# Design review: a three-helix face against dephospho-CoA kinase

## The target and its site

The target is dephospho-CoA kinase from an Acidobacteriota bacterium, an enzyme that carries out the last step of coenzyme A synthesis. The sequence used here may be one domain of it.

Target sequence: MLRVALTGGIGTGKSYCLARFAELGVPVVDADLLAREAVAAGSPGLAEVVARFGPDMLLPDGTLDRQALGRVVFADAGARAQLEAIIHPEVYRRIRVWAATVPPGTPVAMADVPLLFETGHQHDFDRVVVCACAPSVQISRVIARDGLSEADARARRDAQWPIEEKAARADYVIRTDTTFADTGAQVRTILERLKVEG

The binder is a 78-residue minibinder made of four helices.

Starting binder sequence: SRFVEAILRAADFLNIILDEEEREELQEKIDAVKENEEDEEAYEEAKEEYDEFSEENAEKVVSFLRKFPIMQYLFPLN

Computed backbone of the complex, before any changes:
């Protein structure tokens, strides 16, 4: 079974592409969801956050105070590294556990990892697929979807790697700034190639 | 609305990087957007004031998120 990462940038049509793979029977997992579960109430990750950063990282209901933790790691680069050392191993452990639940004989399983390159985890997967579009299309899509100002949309795009740098490092690229039908055709072609490689 | 929800999620990073006095100002602008959601003219005025405040802090947010991308996992920017 090939373990494939799907990534992109804000506004590159990644969720559309992911849905096309899922419709074709590809098992999918959301790394954003796994990251939140990694520090959910009762998790080993949350216990380790409390051990390292103190009980002030908890809300009265015992859940993570993400704002308080954010302020600690904003103020202290060492605290940032400690938090990463707690969360990243747990996210990738959960991806491996999920992959083990995929039925035997399944050729491809896909993890949706929006920040794959930014976190340096591209090597944890057998293949990388990048959803890409023109940087100006990223902006217009974010504005249309979220009603953000152009400046805020640019800030969100600029918080991530340039999409063409991700595309240059991918095994496959899906161009999403054409038609929905063309994007769907690219997904089908790439999936057929991945099935042969797995 | 969808747009108000997106503003609230985006404000999570402002709440991290701002000091207490600035966070109070942010909350006033968010409240004005929410309270005027059904009045087009008042909403647009409140939205413009929020956008100006957010834009003044945009470089600091970008710098933080580039140095610490894991925060984008903990606070979904959907």
């Amino acid at each position: 079974m090939l373990r494939v990462a799907l990534t992109g940038g804000i506004g590159t049509g990644k969720s559309y592409c992911l849905a096309r793979f899922a419709e074709l029977g590809v098992p999918v997992v959301d790394a954003d969801l796994l990251a939140r579960e990694a520090v959910a109430a009762g998790s080993p990750g949350l216990a380790e956050v409390v051990a390292r950063f103190g009980p002030d990282m908890l809300l009265p209901d015992g859940t993570l105070d993400r704002q308080a933790l954010g302020r600690v790691v904003f103020a202290d680069a060492g605290a940032r590294a400690q938090l990463e050392a707690i969360i990243h191993p747990e996210v990738y452990r959960r991806i491996r556990v999920w992959a083990a639940t995929v039925p035997p004989g399944t050729p491809v399983a896909m993890a949706d990892v929006p920040l794959l390159f930014e976190t340096g985890h591209q090597h944890d997967f057998d293949r990388v697929v990048v959803c890409a579009c023109a940087p100006s299309v990223q902006i217009s899509r974010v504005i249309a979807r979220d009603g953000l100002s152009e400046a805020d949309a640019r800030a969100r795009r600029d918080a991530q790697w340039p999409i063409e740098e991700k595309a240059a490092r991918a095994d496959y690229v899906i161009r999403t700034d054409t038609t929905f039908a063309d994007t769907g055709a690219q997904v089908r072609t790439i999936l057929e190639r991945l099935k042969v490689e797995g | 609305s969808r747009f108000v929800e997106a503003i609230l999620r985006a404000a999570d990073f402002l709440n991290i990087i701002l000091d207490e006095e600035e966070r109070e100002e942010l909350q006033e602008k968010i409240d004005a957007v929410k309270e005027n959601e059904e009045d087009e003219e008042a909403y647009e005025e409140a939205k413009e004031e929020y956008d100006e405040f957010s834009e003044e802090n945009a470089e600091k947010v970008v710098s933080f998120l580039r140095k610490f991308p894991i925060m984008q996992y903990l606070f979904p920017l959907n």

Every structure described here is a computed model, and the effect of each sequence change was inferred from how a structure prediction model judged the interface; nothing was measured.

The target site is built mostly from helices and mixes greasy and charged surface. Target residues G70, V73 and F74 form a greasy strip, with R71 and R80 close by. I87 and L115 add a second greasy area next to E84. A third stretch, from R145 to A159, alternates small residues with charged ones such as D152, R154 and D158.

In the starting model, binder helix 1 lies over the target's G70 and F74 and reaches D146. Helix 3 runs along the stretch from G147 to A159. Helix 4 covers E84, I87 and L115. Each trial below was made on the working design, meaning the best design so far.

## Helix 1 and the arginines of helices 2 and 3

The first trial made one substitution, F3->L, near the start of helix 1. It was predicted to be about neutral, and the working design stayed as it was. F3 had rested against the target's D146 and G147, while L3 kept only a slight contact with G147. The neighbouring A6 also came up against G147, which may have offset the smaller side chain.

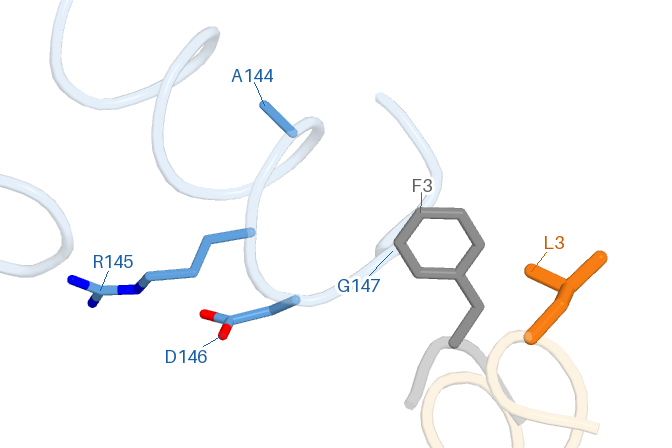
The F3->L substitution in close-up, with the old side chain in gray, the new one in orange and target residues A144, R145, D146 and G147 in blue. Each close-up shows one of several predicted models, with close polar atoms joined by dashes; the discussion ignores those that don't recur across predictions.

The second trial combined R23->Q on helix 2 with R66->F on helix 3. The pair was predicted to bind far worse and was not kept. R23 had lain along the target's R71, two like charges side by side, and Q23 had no steady contact. F66 still met A159 and added Q160 and W161. The N15 backbone hydrogen bond to R71 disappeared. The new aromatic contacts give no sign of why the loss was so large, and the trial cannot divide it between the two changes.

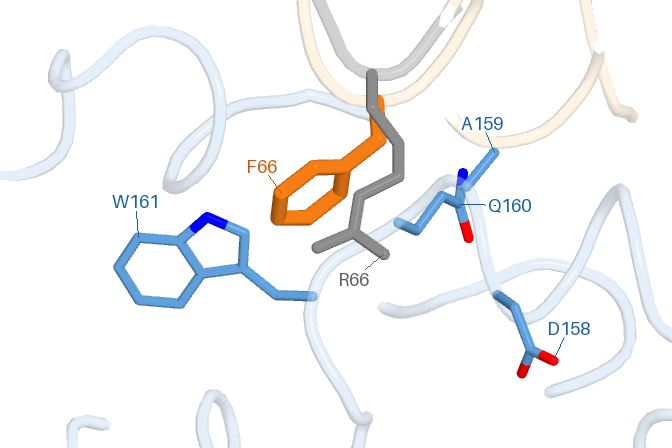
The R66->F substitution, with target residues D158, A159, Q160 and W161.

## The turn into helix 4

Next came K67->W, at the end of helix 3, together with M71->Q on helix 4. This pair was predicted to impair binding severely, so the working design was unchanged. K67 had only brushed the target's R80, while M71 had sat against V73. Neither new side chain was placed with confidence. Replacing greasy M71 with a polar side chain beside V73 is a plausible part of the problem, but the two substitutions were not separated.

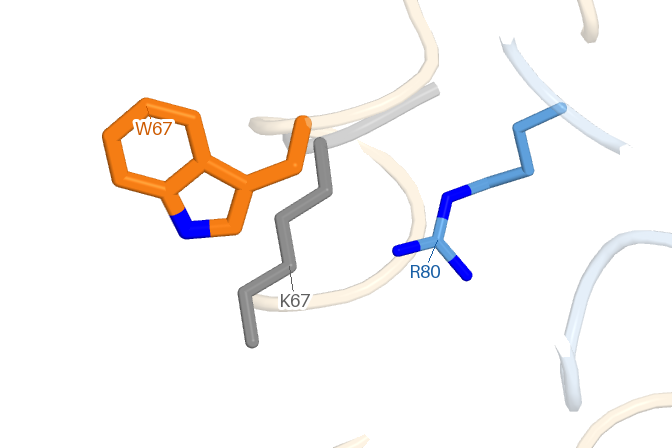
The K67->W substitution, with target residue R80.

The following trial changed the loop residue between those two helices, F68->I. It was predicted to be strongly deleterious and was dropped. F68 had packed against the target's R80, and the model gave I68 no reliable position. Isoleucine lacks the flat aromatic face that can lie against an arginine, which may be why the contact was lost.

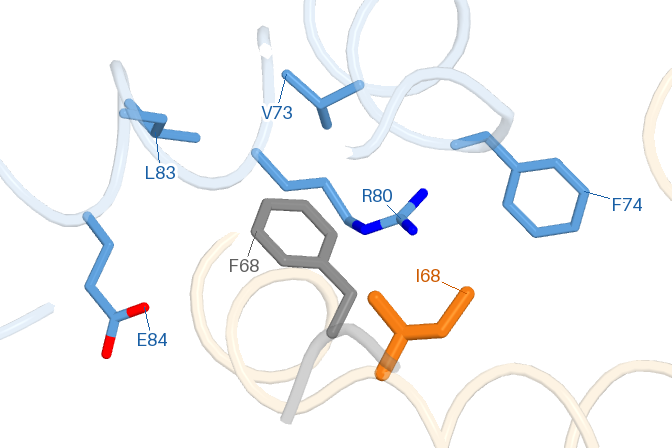
The F68->I substitution, with target residues V73, F74, R80, L83 and E84.

## Helix 3 and the end of helix 4

Y50->L on helix 3 was then tried with Q72->Y on helix 4. Together they were predicted to bind worse, and the working design stood. Y50 had touched the target's D152 only lightly, and L50 had no steady contact at all. Y72 kept the old packing on L115, added E118, and its side chain hydrogen-bonded to the backbone of A159. Meanwhile Y73 left L115 for I87, H121 and R66. The larger residue at 72 may have crowded Y73 out of its place, though the loss of Y50 could matter just as much.

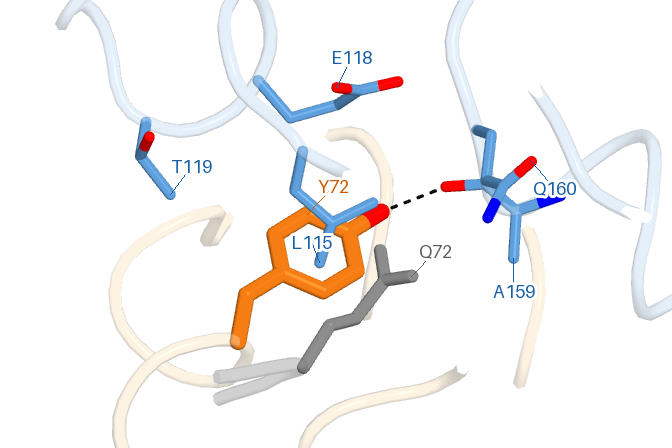
The Q72->Y substitution, with target residues L115, E118, T119, A159 and Q160.

The next pair was R66->Y on helix 3 and F75->V on helix 4, predicted to impair binding. It was not carried forward. R66 had packed on the target's A159, whereas Y66 moved to Q160 and W161. F75 had covered R66 and Q67 of the target, and the smaller V75 reached neither steadily. That lost coverage is a likely contributor, but the trial does not isolate it. New contacts from Y50 and D51 to D152 and S149 did not make up the difference.

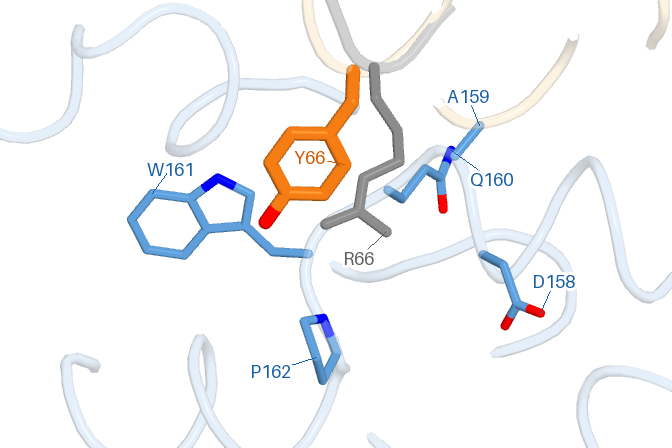
The R66->Y substitution, with target residues D158, A159, Q160, W161 and P162.

## The inner faces of helices 1 and 3

I16->E, in the middle of helix 1, was tested alone and predicted to bind far worse, leaving the working design in place. I16 had packed on the target's G70 and F74. E16 still lay against F74 but no longer met G70, and the N15 backbone hydrogen bond to R71 was lost. The probable reason is simple: a charged side chain is a poor partner for the greasy face of F74.

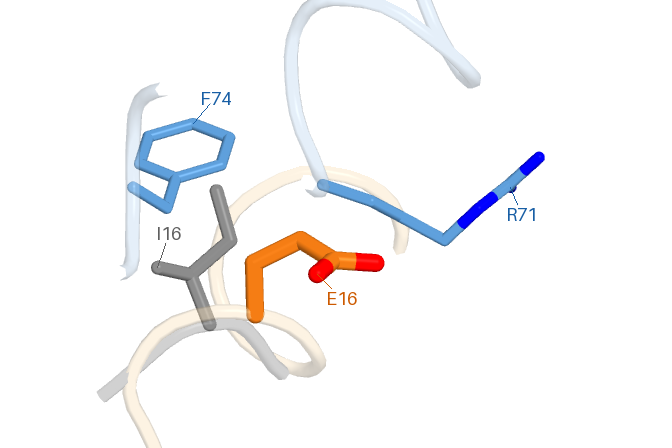
The I16->E substitution, with the old binder laid onto the new pose and target residues R71 and F74 drawn.

V62->L, on helix 3, was predicted to be about neutral, so nothing changed. V62 had packed on the target's A155 and D158, and L62 packed on D158 and A159 instead. One greasy side chain replaced another of similar size, which fits the small effect. R2 also gained a salt bridge with D146, with no clear benefit overall.

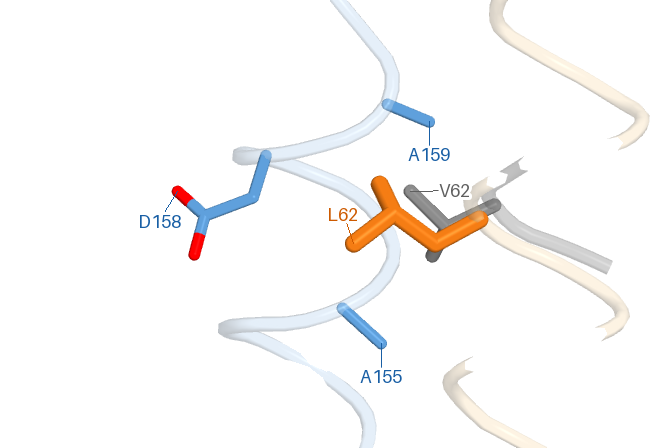
The V62->L substitution, with target residues A155, D158 and A159.

Position 50 came up again, this time alone, as Y50->H. It was predicted to bind worse and was set aside. The tyrosine's light touch on the target's D152 was gone, and H50 found no steady partner. Histidine is smaller than tyrosine, so shorter reach may explain the loss.

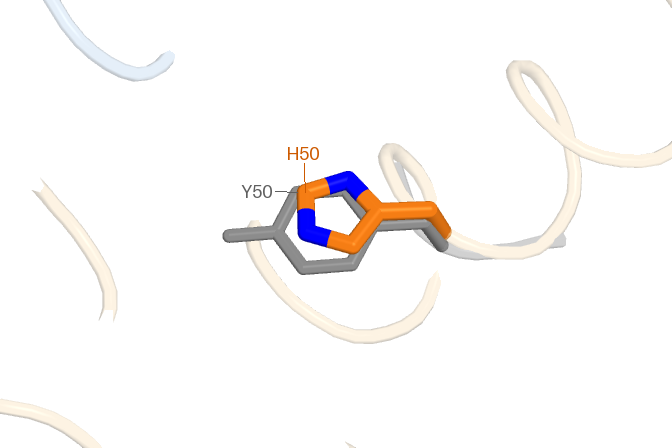
The Y50->H substitution, with the old binder laid onto the new pose and no target residue close enough to be drawn.

## The R80 loop and the polar edges

F68->Q returned to the loop and was predicted to be strongly deleterious; the working design kept its phenylalanine. As with isoleucine, the contact with the target's R80 went, and Q68 had no dependable position in the model. Glutamine, too, lacks an aromatic face to set against R80.

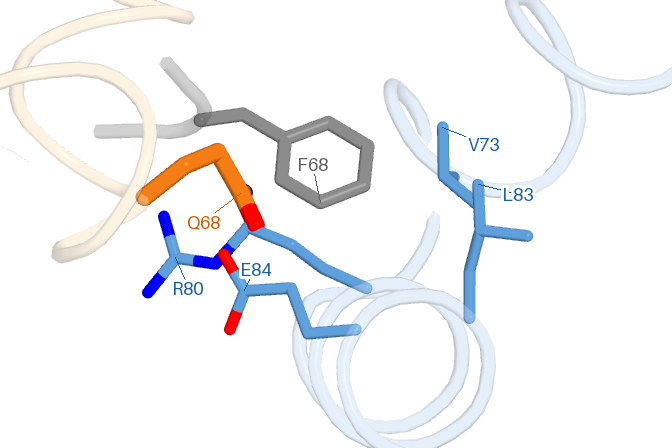
The F68->Q substitution, with the variant laid onto the earlier design's pose and target residues V73, R80, L83 and E84 drawn.

D51->E, on helix 3, was predicted to make little difference, and the working design was retained. D51 had packed on the target's S149 with its negative charge near that of D152. E51 still packed on S149, and Y50 gained a hydrogen bond to D152. Keeping the same charge with a slightly longer side chain fits a near-neutral result.

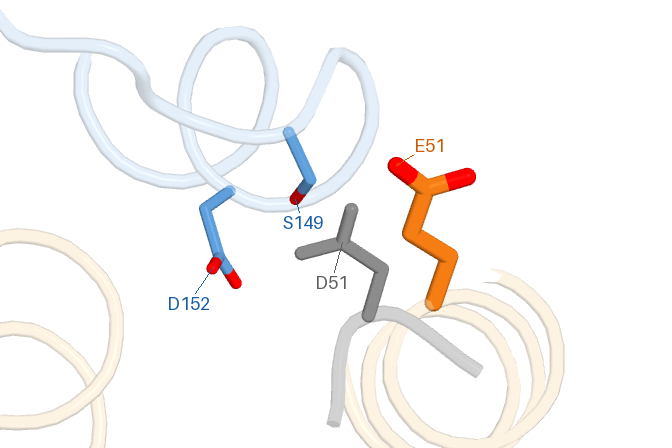
The D51->E substitution, with target residues S149 and D152.

F3->Q on helix 1 was next joined to F68->E in the loop. The pair was predicted to be about neutral and was not adopted. Q3 held on to G147 but lost D146. E68 stayed on the target's R80 and formed a salt bridge with it, at the price of sitting near the like charge of E84. Opposite charges attract, so the salt bridge may have made up for the missing aromatic ring, but F3->Q was present too.

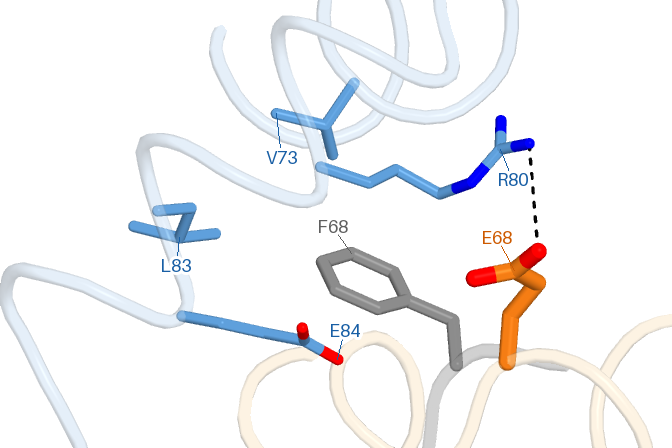
The F68->E substitution, with target residues V73, R80, L83 and E84.

N15->D on helix 1 and L74->E on helix 4 were then tried together and predicted to bind worse, so the working design was kept. N15 had made a backbone hydrogen bond to the target's R71, and D15 replaced it with a salt bridge. L74 had made slight contacts with V39, R66, L83 and I87. E74 touched A35, R36, R66 and I87 just as lightly. The whole binder shifted in the model, and F75 lost its packing on Q67. A charge placed near greasy I87 is one possible cost, but the shift and the pairing leave the cause open.

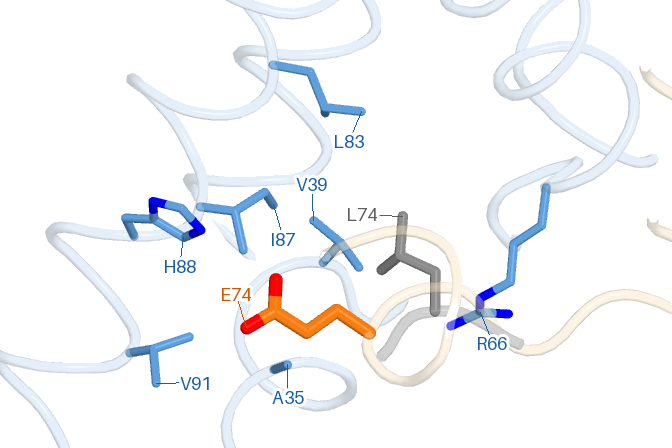
The L74->E substitution, with target residues A35, V39, R66, L83, I87, H88 and V91.

## The S149 to A155 stretch

K47->L, on helix 3, was predicted to improve binding and became the working design. The direct contacts do not explain why. K47 had hydrogen-bonded to the backbone of the target's G147, and L47 had no steady contact. The gains were on helix 1, where A6 met G147, A10 met D152 and F13 met R156. They may have contributed.

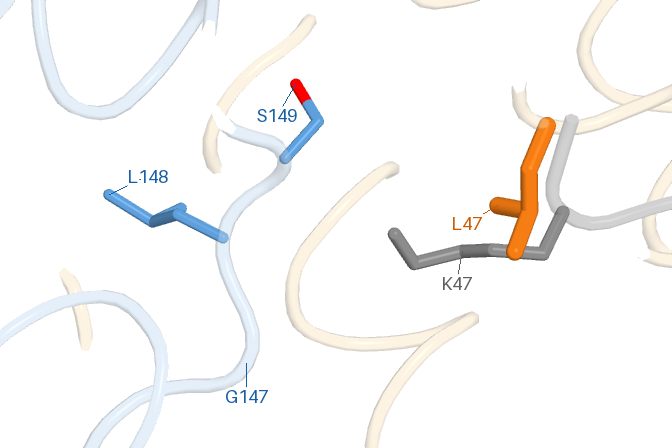
The K47->L substitution, with target residues G147, L148 and S149.

With L47 in place, S54->F on helix 3 was tested alone and predicted to bind far worse, so the working design kept S54. The serine had hydrogen-bonded to the target's D152. F54 covered A151, D152 and A155 instead, a larger surface. However, A6 and A10 lost their contacts, as did Y50 its hydrogen bond to D152. The bulky ring may have disturbed the fit of the nearby helices.

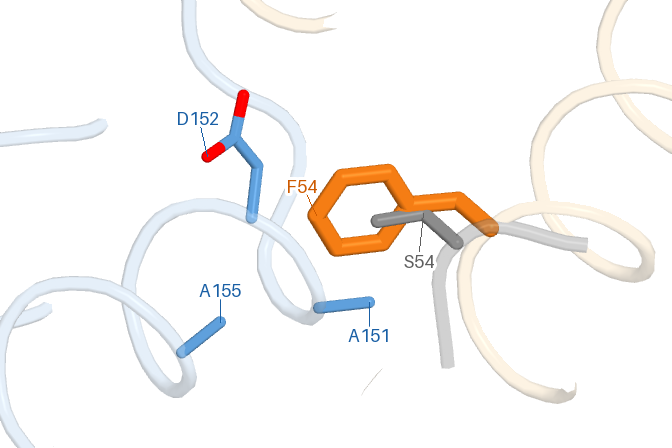
The S54->F substitution made alone, with target residues A151, D152 and A155.

The same S54->F was then paired with P76->E, in the loop after helix 4. Together they were predicted to be beneficial and were carried forward. F54 made the same contacts as before, and A6, A10 and F13 again lost theirs. P76 had packed on the target's R36; E76 kept that contact and added a salt bridge with R66. Since S54->F alone fared badly, the result depended on adding P76->E, plausibly through this attraction between opposite charges. P76->E was never tried without F54.

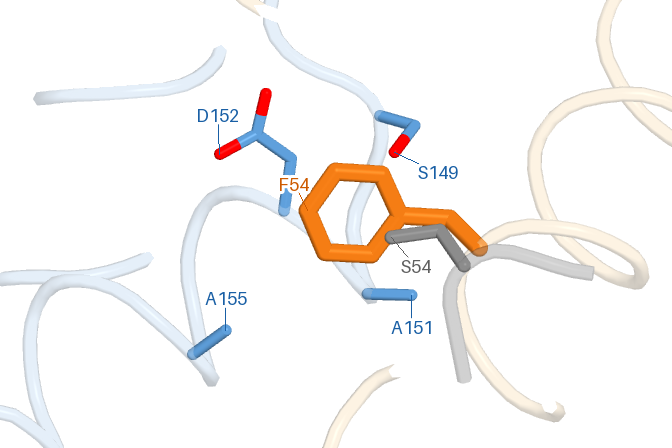
The S54->F substitution made together with P76->E, with target residues S149, A151, D152 and A155.

## The F74 and R80 surface

I17->F, on helix 1, was predicted to impair binding, and the working design held. Both side chains packed on the target's F74, so the main contact survived. The bulkier ring may not have fitted as well there, and F64 made a new contact with V73 as the surroundings adjusted.

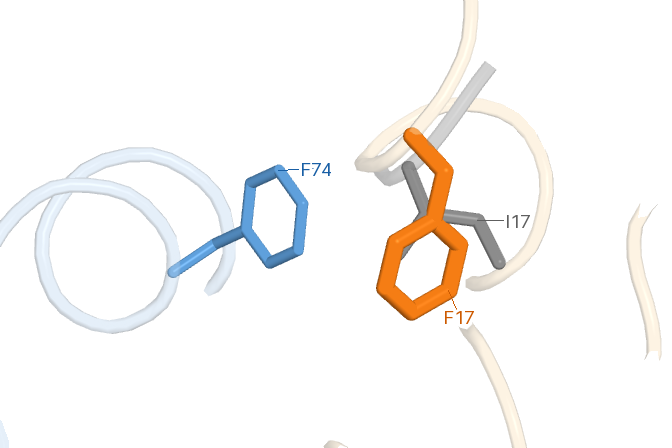
The I17->F substitution, with target residue F74.

F68->N was made on a design that already carried L47, F54 and E76. It was predicted to improve binding and became the working design. F68 had by then packed on the target's V73 and R80, and N68 kept only R80. Around it, A6 met L148, P69 met T119 and M71 met L69. Polarity alone cannot be the reason, because glutamine failed at this position on the earlier design. The contacts leave the gain largely unexplained.

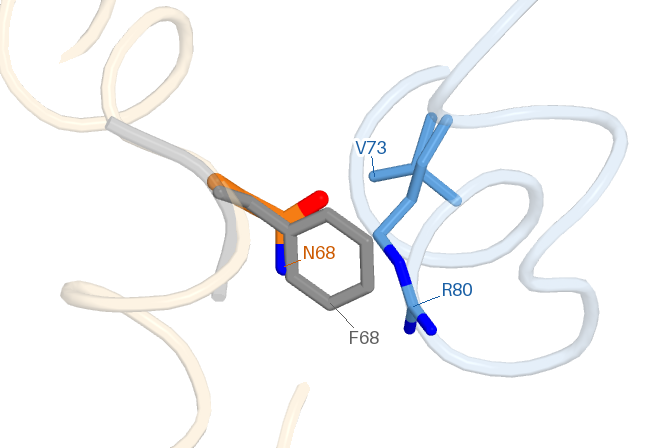
The F68->N substitution, with target residues V73 and R80.

The best design overall is this last one, with K47->L, S54->F, P76->E and F68->N. It is predicted to bind far better than the starting design.

Final binder sequence: SRFVEAILRAADFLNIILDEEEREELQEKIDAVKENEEDEEAYEEALEEYDEFFEENAEKVVSFLRKNPIMQYLFELN

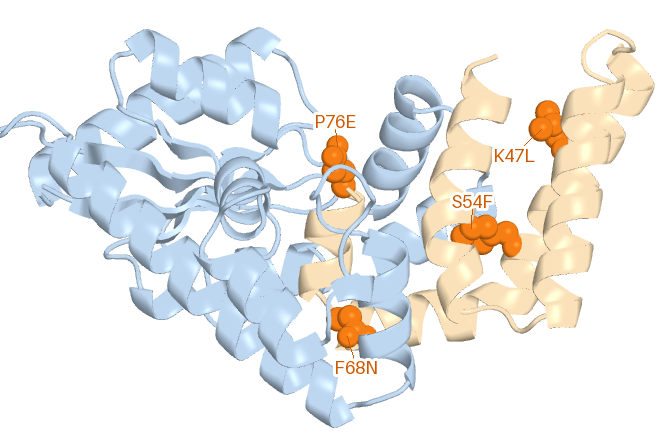
The whole final complex, with the target in pale blue, the binder in pale orange and the side chains that differ from the start as orange spheres.

## What this target wants from a binder

The predictions favor greasy side chains on helix 1 facing the target's F74. Position 16 should avoid a charge, and position 17 did better as isoleucine than as the larger phenylalanine. In the final model, I70 and M71 on helix 4 extend this greasy contact to L83, I87, L69 and V73, while Y73 covers A35 and L115. I70 and Y73 were never varied, so their importance is read from contacts alone.

Along S149 to A155, tyrosine is the favored choice at position 50: histidine was worse alone, and leucine was worse in a pair. Position 51 accepted either acid. Phenylalanine at 54 is favored only alongside glutamate at 76, which sits near the target's R36 and R66. Leucine is favored over lysine at 47, for reasons the contacts do not show.

Position 68, facing R80, depends on its setting. Isoleucine and glutamine were poor in the early design, glutamate was neutral alongside F3->Q, and asparagine helped in the later design. None of these was tried in both settings, so asparagine is best treated as suited to the final sequence rather than as a general rule.

Positions 3 and 62 tolerated change, although glutamine at 3 was seen only in a pair. Arginine at 66 is the cautious choice: in the final model it hydrogen-bonds to the backbone of D158, and both aromatic replacements came in pairs that did worse. The paired trials at 15, 23, 67, 71, 72, 74 and 75 also did worse, but they do not show which substitution was to blame. Testing those changes singly would teach the most.